# Antibody substitutions at a strand and helix patch of PaaI

The site on the bacterial acyl-coenzyme A thioesterase PaaI poses a mixed chemical problem. Exposed backbone along a strand calls for hydrogen-bond partners, while leucines and valines lie among charged side chains. A binder has to cover the nonpolar surface without stranding the polar groups beside it.

Target sequence: MEMEAQDPAQRLAERCVAAMLERDPASSGLGMRLLRVAPGEAELSMRIVPHMLNGHQNCHGGFIFTLADSAFACACNSFDRLTVGQSCTIHYIRPVTAGTVLTARARRLAEAGRSGIYDVLVLDEQEQVVATFRGQSRTVGGSMLGGE

Starting antibody Fv: VH: DVQLQESGPSLVKPSQTLSLTCSVTGDSVSRRPWSWIRKFPGNRLEYMGYVLISGSAIYNPSLKSRISITRDTSKNQYYLDLNSVTTEDTATYYCANLDLEYWGQGTLVTVSA VL: DIVLTQSPATLSVTPGNSVSLSCRASQSIYEHLHWYQQKSHESPRLLIKYASELVSGIPSRFSGSGSGTDFTLSINSVETEDFGMYFCQQYTVLLATFGGGTKLEIK

This is the structural model for those sequences.
Amino acid sequence: MEMEAQDPAQRLAERCVAAMLERDPASSGLGMRLLRVAPGEAELSMRIVPHMLNGHQNCHGGFIFTLADSAFACACNSFDRLTVGQSCTIHYIRPVTAGTVLTARARRLAEAGRSGIYDVLVLDEQEQVVATFRGQSRTVGGSMLGGE
Amino acid sequence: DVQLQESGPSLVKPSQTLSLTCSVTGDSVSRRPWSWIRKFPGNRLEYMGYVLISGSAIYNPSLKSRISITRDTSKNQYYLDLNSVTTEDTATYYCANLDLEYWGQGTLVTVSA
Amino acid sequence: DIVLTQSPATLSVTPGNSVSLSCRASQSIYEHLHWYQQKSHESPRLLIKYASELVSGIPSRFSGSGSGTDFTLSINSVETEDFGMYFCQQYTVLLATFGGGTKLEIK
């Protein structure tokens, strides 16, 4: 029988990410789905549809960036501290076409003070790397759940 | 060839807890998210929530104080508990995968005194 | 949140005729709209995914079209087995939402 009680840090991460995603028309309109959340970690998916394609019939890099950025935002806001992205770098490794389901896996690499560094891998259905993303986060406020 | 099957009581009294089991074959409950959905009389469908790969669940806000979705990876099952039921919870309950492509056959649960 | 509005609520048709069912989203969802058929005492059956992709095994008389906010399910030459409920569905990041359904019934 699976344990009913969850680690308090895990429960907090779940509440923060759910609150953040509850009213997110950008992520909802793009068909993103939350697959996993943990402290400093998040996993989202998004299927590539025809309106996301560039003139070469490949997914426009901006949509890949948006998926990675959403996973980064979930991961860095999983600690109930209002946190924003300060800078982001993406490297596009493989093109993708319509019909591909992408998964973005974000994890915290490091933190110092108000700054955090997160990696996001964007993977296809065969778990091949489509893009790598690194985000620098900055905590700018207190509790996002208590601060309303 | 993923298959899902609901099991549990067909009659529950008001104020009690409705408890259902979904048995999954052909895939692992620990490797993917899995969903619960219900259909009310009058043909309205409601997505109730899903269990994440991490083992915790995301719930429809309309149910958040009453619902629990859990899993048992050793039995390859996941569960729905809905507390403090009323006659308005009478519905056919379905388990399904995250993408709602594979559905169980559904189980009608009647809440009646 | 995203609301899906289906019309009409009920559609009566003589077998052999063609019909179109409408689903309208409250904001753009690009092609992320799916269609289900549900007959009495059966589970929902996915017909069309991503607005226009016919699911393997579904008869070719079914087709879907649209993008953004306005979507249509078309059935050419309705057969007696097609009567039942039809739902559109889309995902938010955390949940799925369904339209209110269209009942397709014999005229």

H: and L: mark the heavy and light chains, unprefixed residues belong to the target, and numbering is sequential along each chain. All structures and effects on binding are a prediction model's estimates, and none has been measured.

At the start, CDR-H2 meets the strand from Leu34 to Val37, and CDR-L3 lies against Leu21, Arg33 and Leu34. CDR-L1 and CDR-L2 cover the region around Val49. Each candidate is compared with the running best, initially this design.

## L:V93T

With L:V93T, the modelled interface is about level with the start, which remains the running best. L:Val93 touches Leu21, Ser27, Ser28, Met32, Arg33 and Leu34, and pairs with the Leu34 backbone. The similarly sized but polar threonine holds no steady contact. The pose shifts and H:Asp99 gains a salt bridge to Arg33, so the tie may reflect compensation elsewhere.

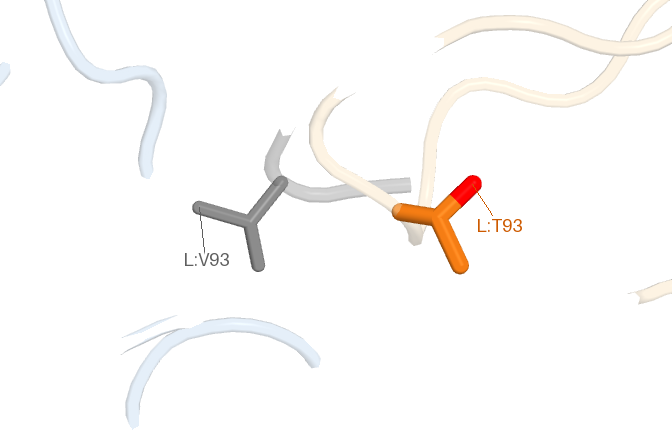
L:V93T with the old binder laid onto the new pose, old side chain gray and new orange; target residues, otherwise blue, are too distant to be drawn. Each close-up shows one of several predicted models, with close polar atoms joined by dashes; the description keeps to bonds found in a majority of the models.

## L:Y50K

L:Y50K underperforms by a wide margin in silico and is dropped. The tyrosine rests against Arg47 and Val49, whereas the lysine variant cannot be placed with confidence. A positive charge beside Arg47 is a plausible cause, though there is no reliable geometry to confirm it.

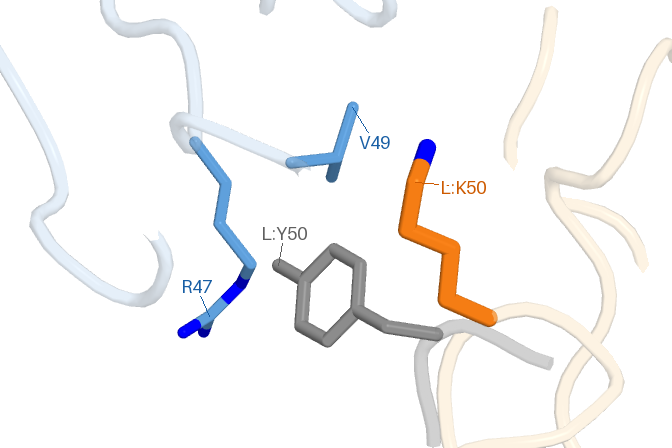
L:Y50K beside Arg47 and Val49.

## L:E31V

The modelled interface improves with L:E31V, which becomes the running best. The glutamate lies against Val49, Pro50 and His51 and hydrogen-bonds to the last; valine touches only Val49. Nearby, L:His32 switches its hydrogen bond from the Leu30 backbone to that of Gly29, and L:Lys49 comes close to the like-charged Arg47. Removing a carboxylate from a partly nonpolar surface may be worth more than the lost bonds.

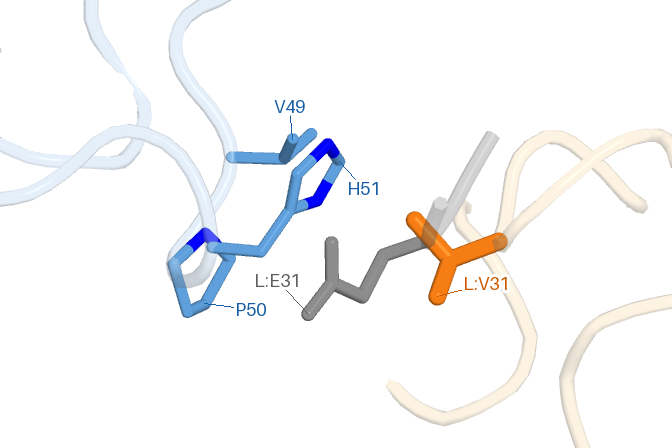
L:E31V with Val49, Pro50 and His51.

## L:L94Y

L:L94Y is expected to be a much weaker binder and is set aside. Leucine fits against Ala18, Leu21 and Leu34. Tyrosine keeps Leu21 and reaches Glu22 with a hydrogen bond, but leaves Ala18 and Leu34. The new polar contact apparently cannot repay the loss of compact hydrophobic packing.

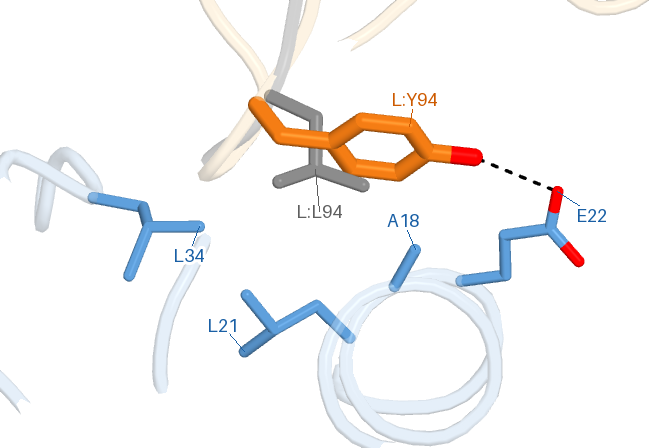
L:L94Y among Ala18, Leu21, Glu22 and Leu34.

## L:V93W

L:V93W is inferior by the score, so valine stays. Tryptophan retains most of valine's neighbours and reaches Leu44, but loses the backbone hydrogen bonds to Arg33 and Leu34. L:Thr92 also loses its bond to Arg33. The bulky ring probably holds the loop away from the strand.

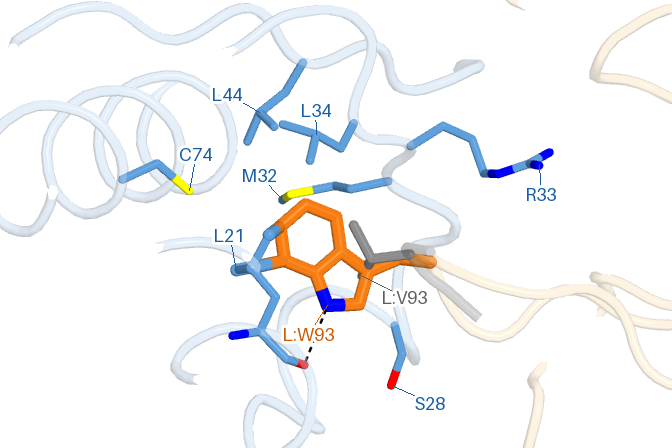
L:V93W near Leu21, Ser28, Met32, Arg33, Leu34, Leu44 and Cys74.

## H:Y50S/H:S54T

The modelled interface deteriorates with H:Y50S/H:S54T, and neither is kept. Serine at H:50 is too short to replace the tyrosine's hydrogen bond to the Leu34 backbone. Threonine at H:54 still touches Arg36 but lacks the original bond to the Val37 backbone. Either loss could contribute, and the pair does not separate them.

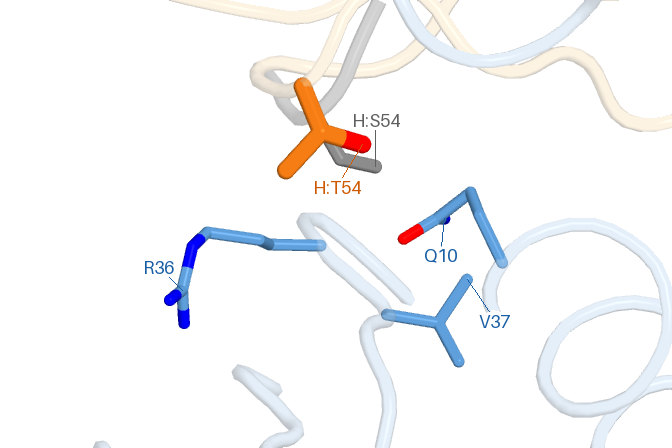
H:S54T with Gln10, Arg36 and Val37.

## H:S56M/L:Y50W

H:S56M/L:Y50W underperforms in silico and is discarded. Methionine stays against Glu14 but cannot supply serine's hydrogen bond. Tryptophan covers Arg47 and Val49 as tyrosine does, gaining no new partner for its size. A salt bridge from H:Arg71 to Glu4 appears, yet does not rescue the pair, and either substitution could be responsible.

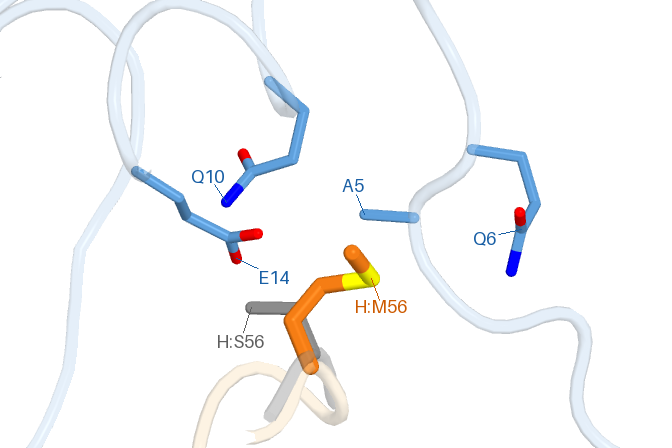
H:S56M near Ala5, Gln6, Gln10 and Glu14.

## H:L98I

H:L98I makes essentially no difference by the score, and leucine is retained. Both isomers lie against Arg33, and the isoleucine adds a hydrogen bond to it through its own backbone. This position seems to tolerate either branching pattern.

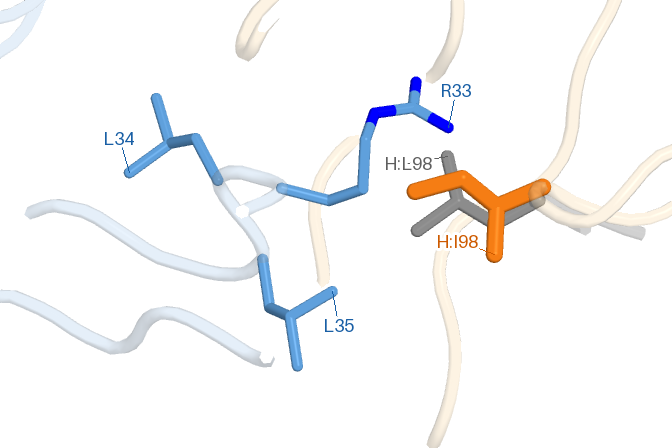
H:L98I beside Arg33, Leu34 and Leu35.

## H:S56R

H:S56R is expected to be a weaker binder and is not adopted. Arginine replaces serine's hydrogen bond to Glu14 with a salt bridge and also touches Glu4, but it approaches Arg11. Repulsion there, together with the cost of ordering a long side chain, may outweigh the ion pair.

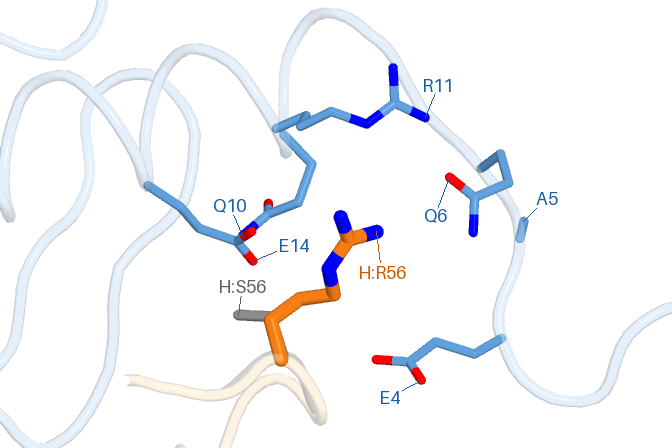
H:S56R with Glu4, Ala5, Gln6, Gln10, Arg11 and Glu14.

## L:H32N

L:H32N outperforms the running best in silico and takes its place, joining L:E31V. Histidine bonds to the Gly29 backbone and touches Leu30, Gly31 and Val49. Asparagine gives up that packing but bonds to the backbones of both Ser28 and Gly29, while L:Val93 gains a backbone bond to Ser28. A compact amide seems better matched to this exposed main chain than a ring.

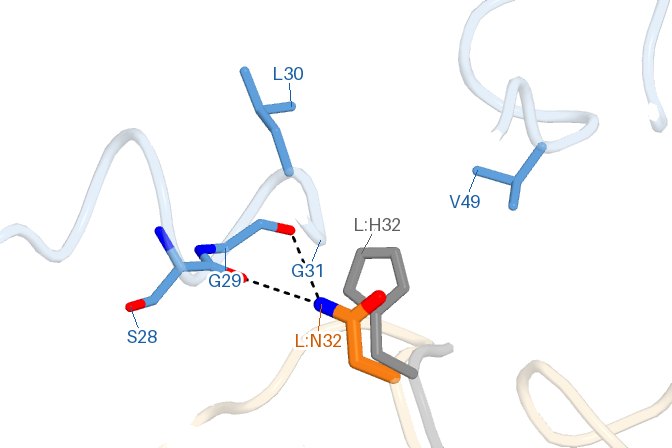
L:H32N with Ser28, Gly29, Leu30, Gly31 and Val49.

## H:Y50L/H:L52W

With H:Y50L/H:L52W, the modelled interface deteriorates sharply, and the pair is rejected. Leucine at H:50 only grazes Arg33. Tryptophan at H:52 keeps Leu34 and Leu35, reaches Glu14 and takes over the bond to the Leu34 backbone. However, H:Ser54 loses its bond to Val37, and L:Val93 loses those to Ser28 and Arg33. Disruption across both chains suggests a poorer overall fit, without isolating either substitution.

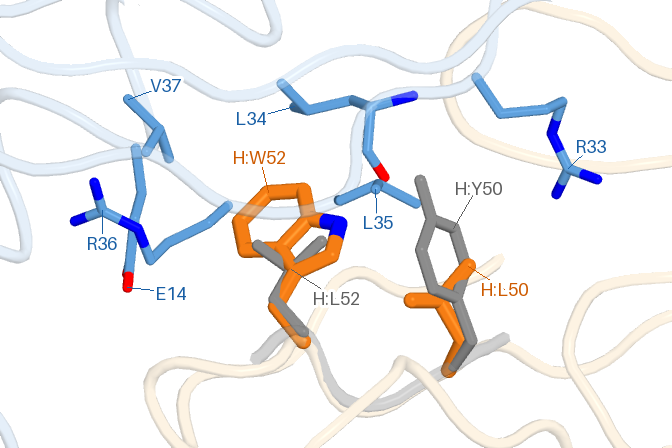
H:Y50L/H:L52W with Glu14 and the strand from Arg33 to Val37.

## H:S54N

H:S54N performs about as well in silico as the running best, which stands. Asparagine preserves the bond to the Val37 backbone and touches Arg36. New heavy-chain contacts form with Gln10, Leu34 and Arg36, while L:Asn32 and L:Val93 lose their bonds to Ser28. These gains and losses may cancel.

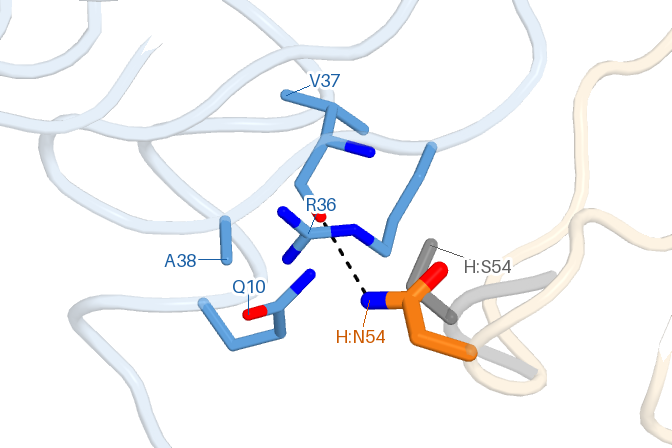
H:S54N near Gln10, Arg36, Val37 and Ala38.

## L:Y30D/L:Y50F

L:Y30D/L:Y50F proves inferior by the score and goes no further. Aspartate trades the tyrosine's packing on Gly29 for a hydrogen bond to His51, and L:Val93 loses its bond to Ser28. Phenylalanine preserves the contacts with Arg47 and Val49. That makes the aspartate the likelier cause, although it is not tested alone.

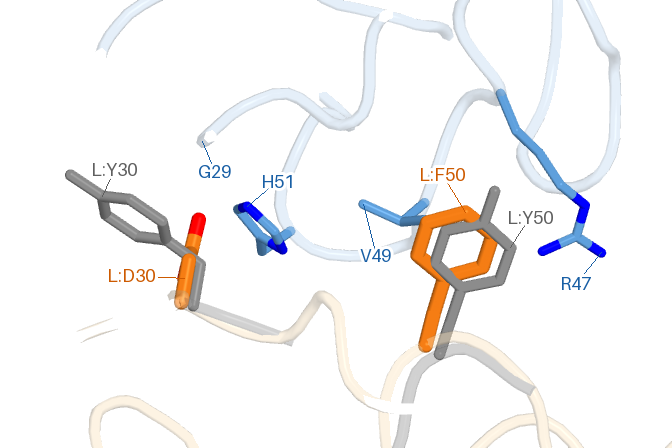
L:Y30D/L:Y50F with Gly29, Arg47, Val49 and His51.

## H:Y50N/L:Y50I

The modelled interface holds roughly steady with H:Y50N/L:Y50I, and the running best is unchanged. Asparagine loses the bond to Leu34 and finds no lasting partner, while isoleucine keeps Val49 but leaves Arg47. L:Val93 also loses its bonds to Ser28 and Arg33. The contacts do not explain the tie, but it suggests that neither tyrosine is indispensable.

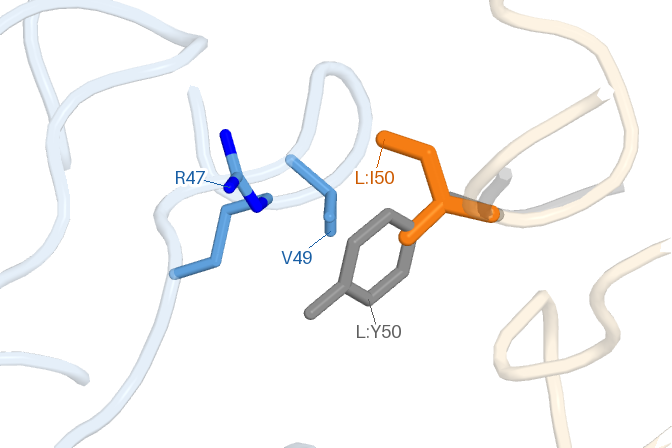
L:Y50I beside Arg47 and Val49.

## H:S56G/L:Y91F

H:S56G/L:Y91F is expected to be a stronger binder and becomes the running best. Glycine gives up the hydrogen bond to Glu14 and only brushes that residue and Gln6. Phenylalanine lies against Arg33 as tyrosine does, and L:Asn32 loses its bond to Ser28. These contacts offer no clear reason for the gain. Greater backbone freedom or removal of a poorly satisfied hydroxyl might help, but neither substitution can be credited alone.

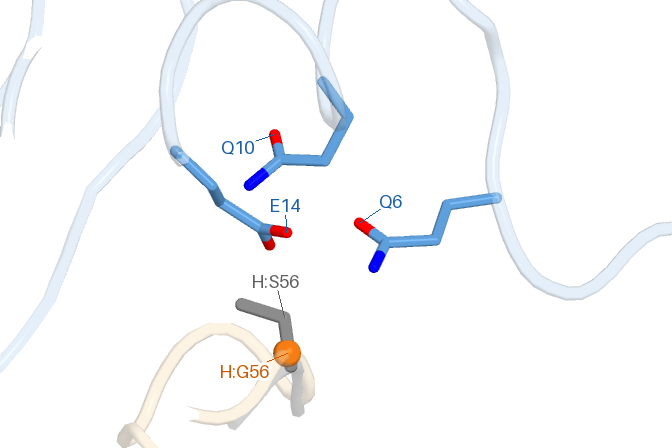
H:S56G near Gln6, Gln10 and Glu14.

## The resulting design

The best design overall carries H:S56G/L:E31V/L:H32N/L:Y91F. It is far superior to the start by the score, and its interface is predicted with confidence.

Final sequence: VH: DVQLQESGPSLVKPSQTLSLTCSVTGDSVSRRPWSWIRKFPGNRLEYMGYVLISGGAIYNPSLKSRISITRDTSKNQYYLDLNSVTTEDTATYYCANLDLEYWGQGTLVTVSA VL: DIVLTQSPATLSVTPGNSVSLSCRASQSIYVNLHWYQQKSHESPRLLIKYASELVSGIPSRFSGSGSGTDFTLSINSVETEDFGMYFCQQFTVLLATFGGGTKLEIK

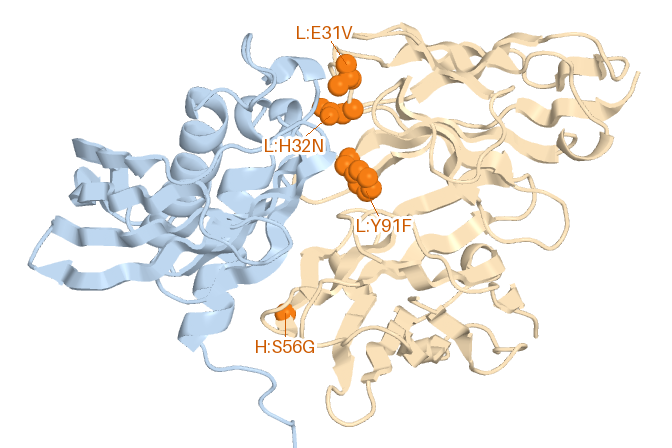
The whole final complex, with the target pale blue, the binder pale orange and side chains that differ from the start as orange spheres.

## What this target wants

The predictions favor a close fit along the strand from Arg33 to Val37. L:Val93 and H:Ile53 pair with its backbone, H:Pro33 and H:Leu52 cover its leucines, and L:Leu94 packs against Ala18, Leu21 and Leu34. Compact aliphatic side chains suit L:93 and L:94. Serine or asparagine at H:54 can bond to Val37, while L:Phe91 and either leucine or isoleucine at H:98 can lie against Arg33.

Around the strand, the models prefer a small amide at L:32 for the backbone near Gly29, and valine over glutamate at L:31. An uncharged side chain at L:50 covers Val49, with L:Glu53 supplying the countercharge for Arg47. H:56 appears best kept small, although the evidence for glycine comes from a paired change.

The changes to avoid are large aromatics at L:93 or L:94, lysine at L:50 and arginine at H:56. H:Y50L/H:L52W and L:Y30D/L:Y50F are also disfavored as pairs. On this surface, an added hydrogen bond or salt bridge often fails to improve the prediction, so each needs weighing against the packing and backbone contacts it displaces.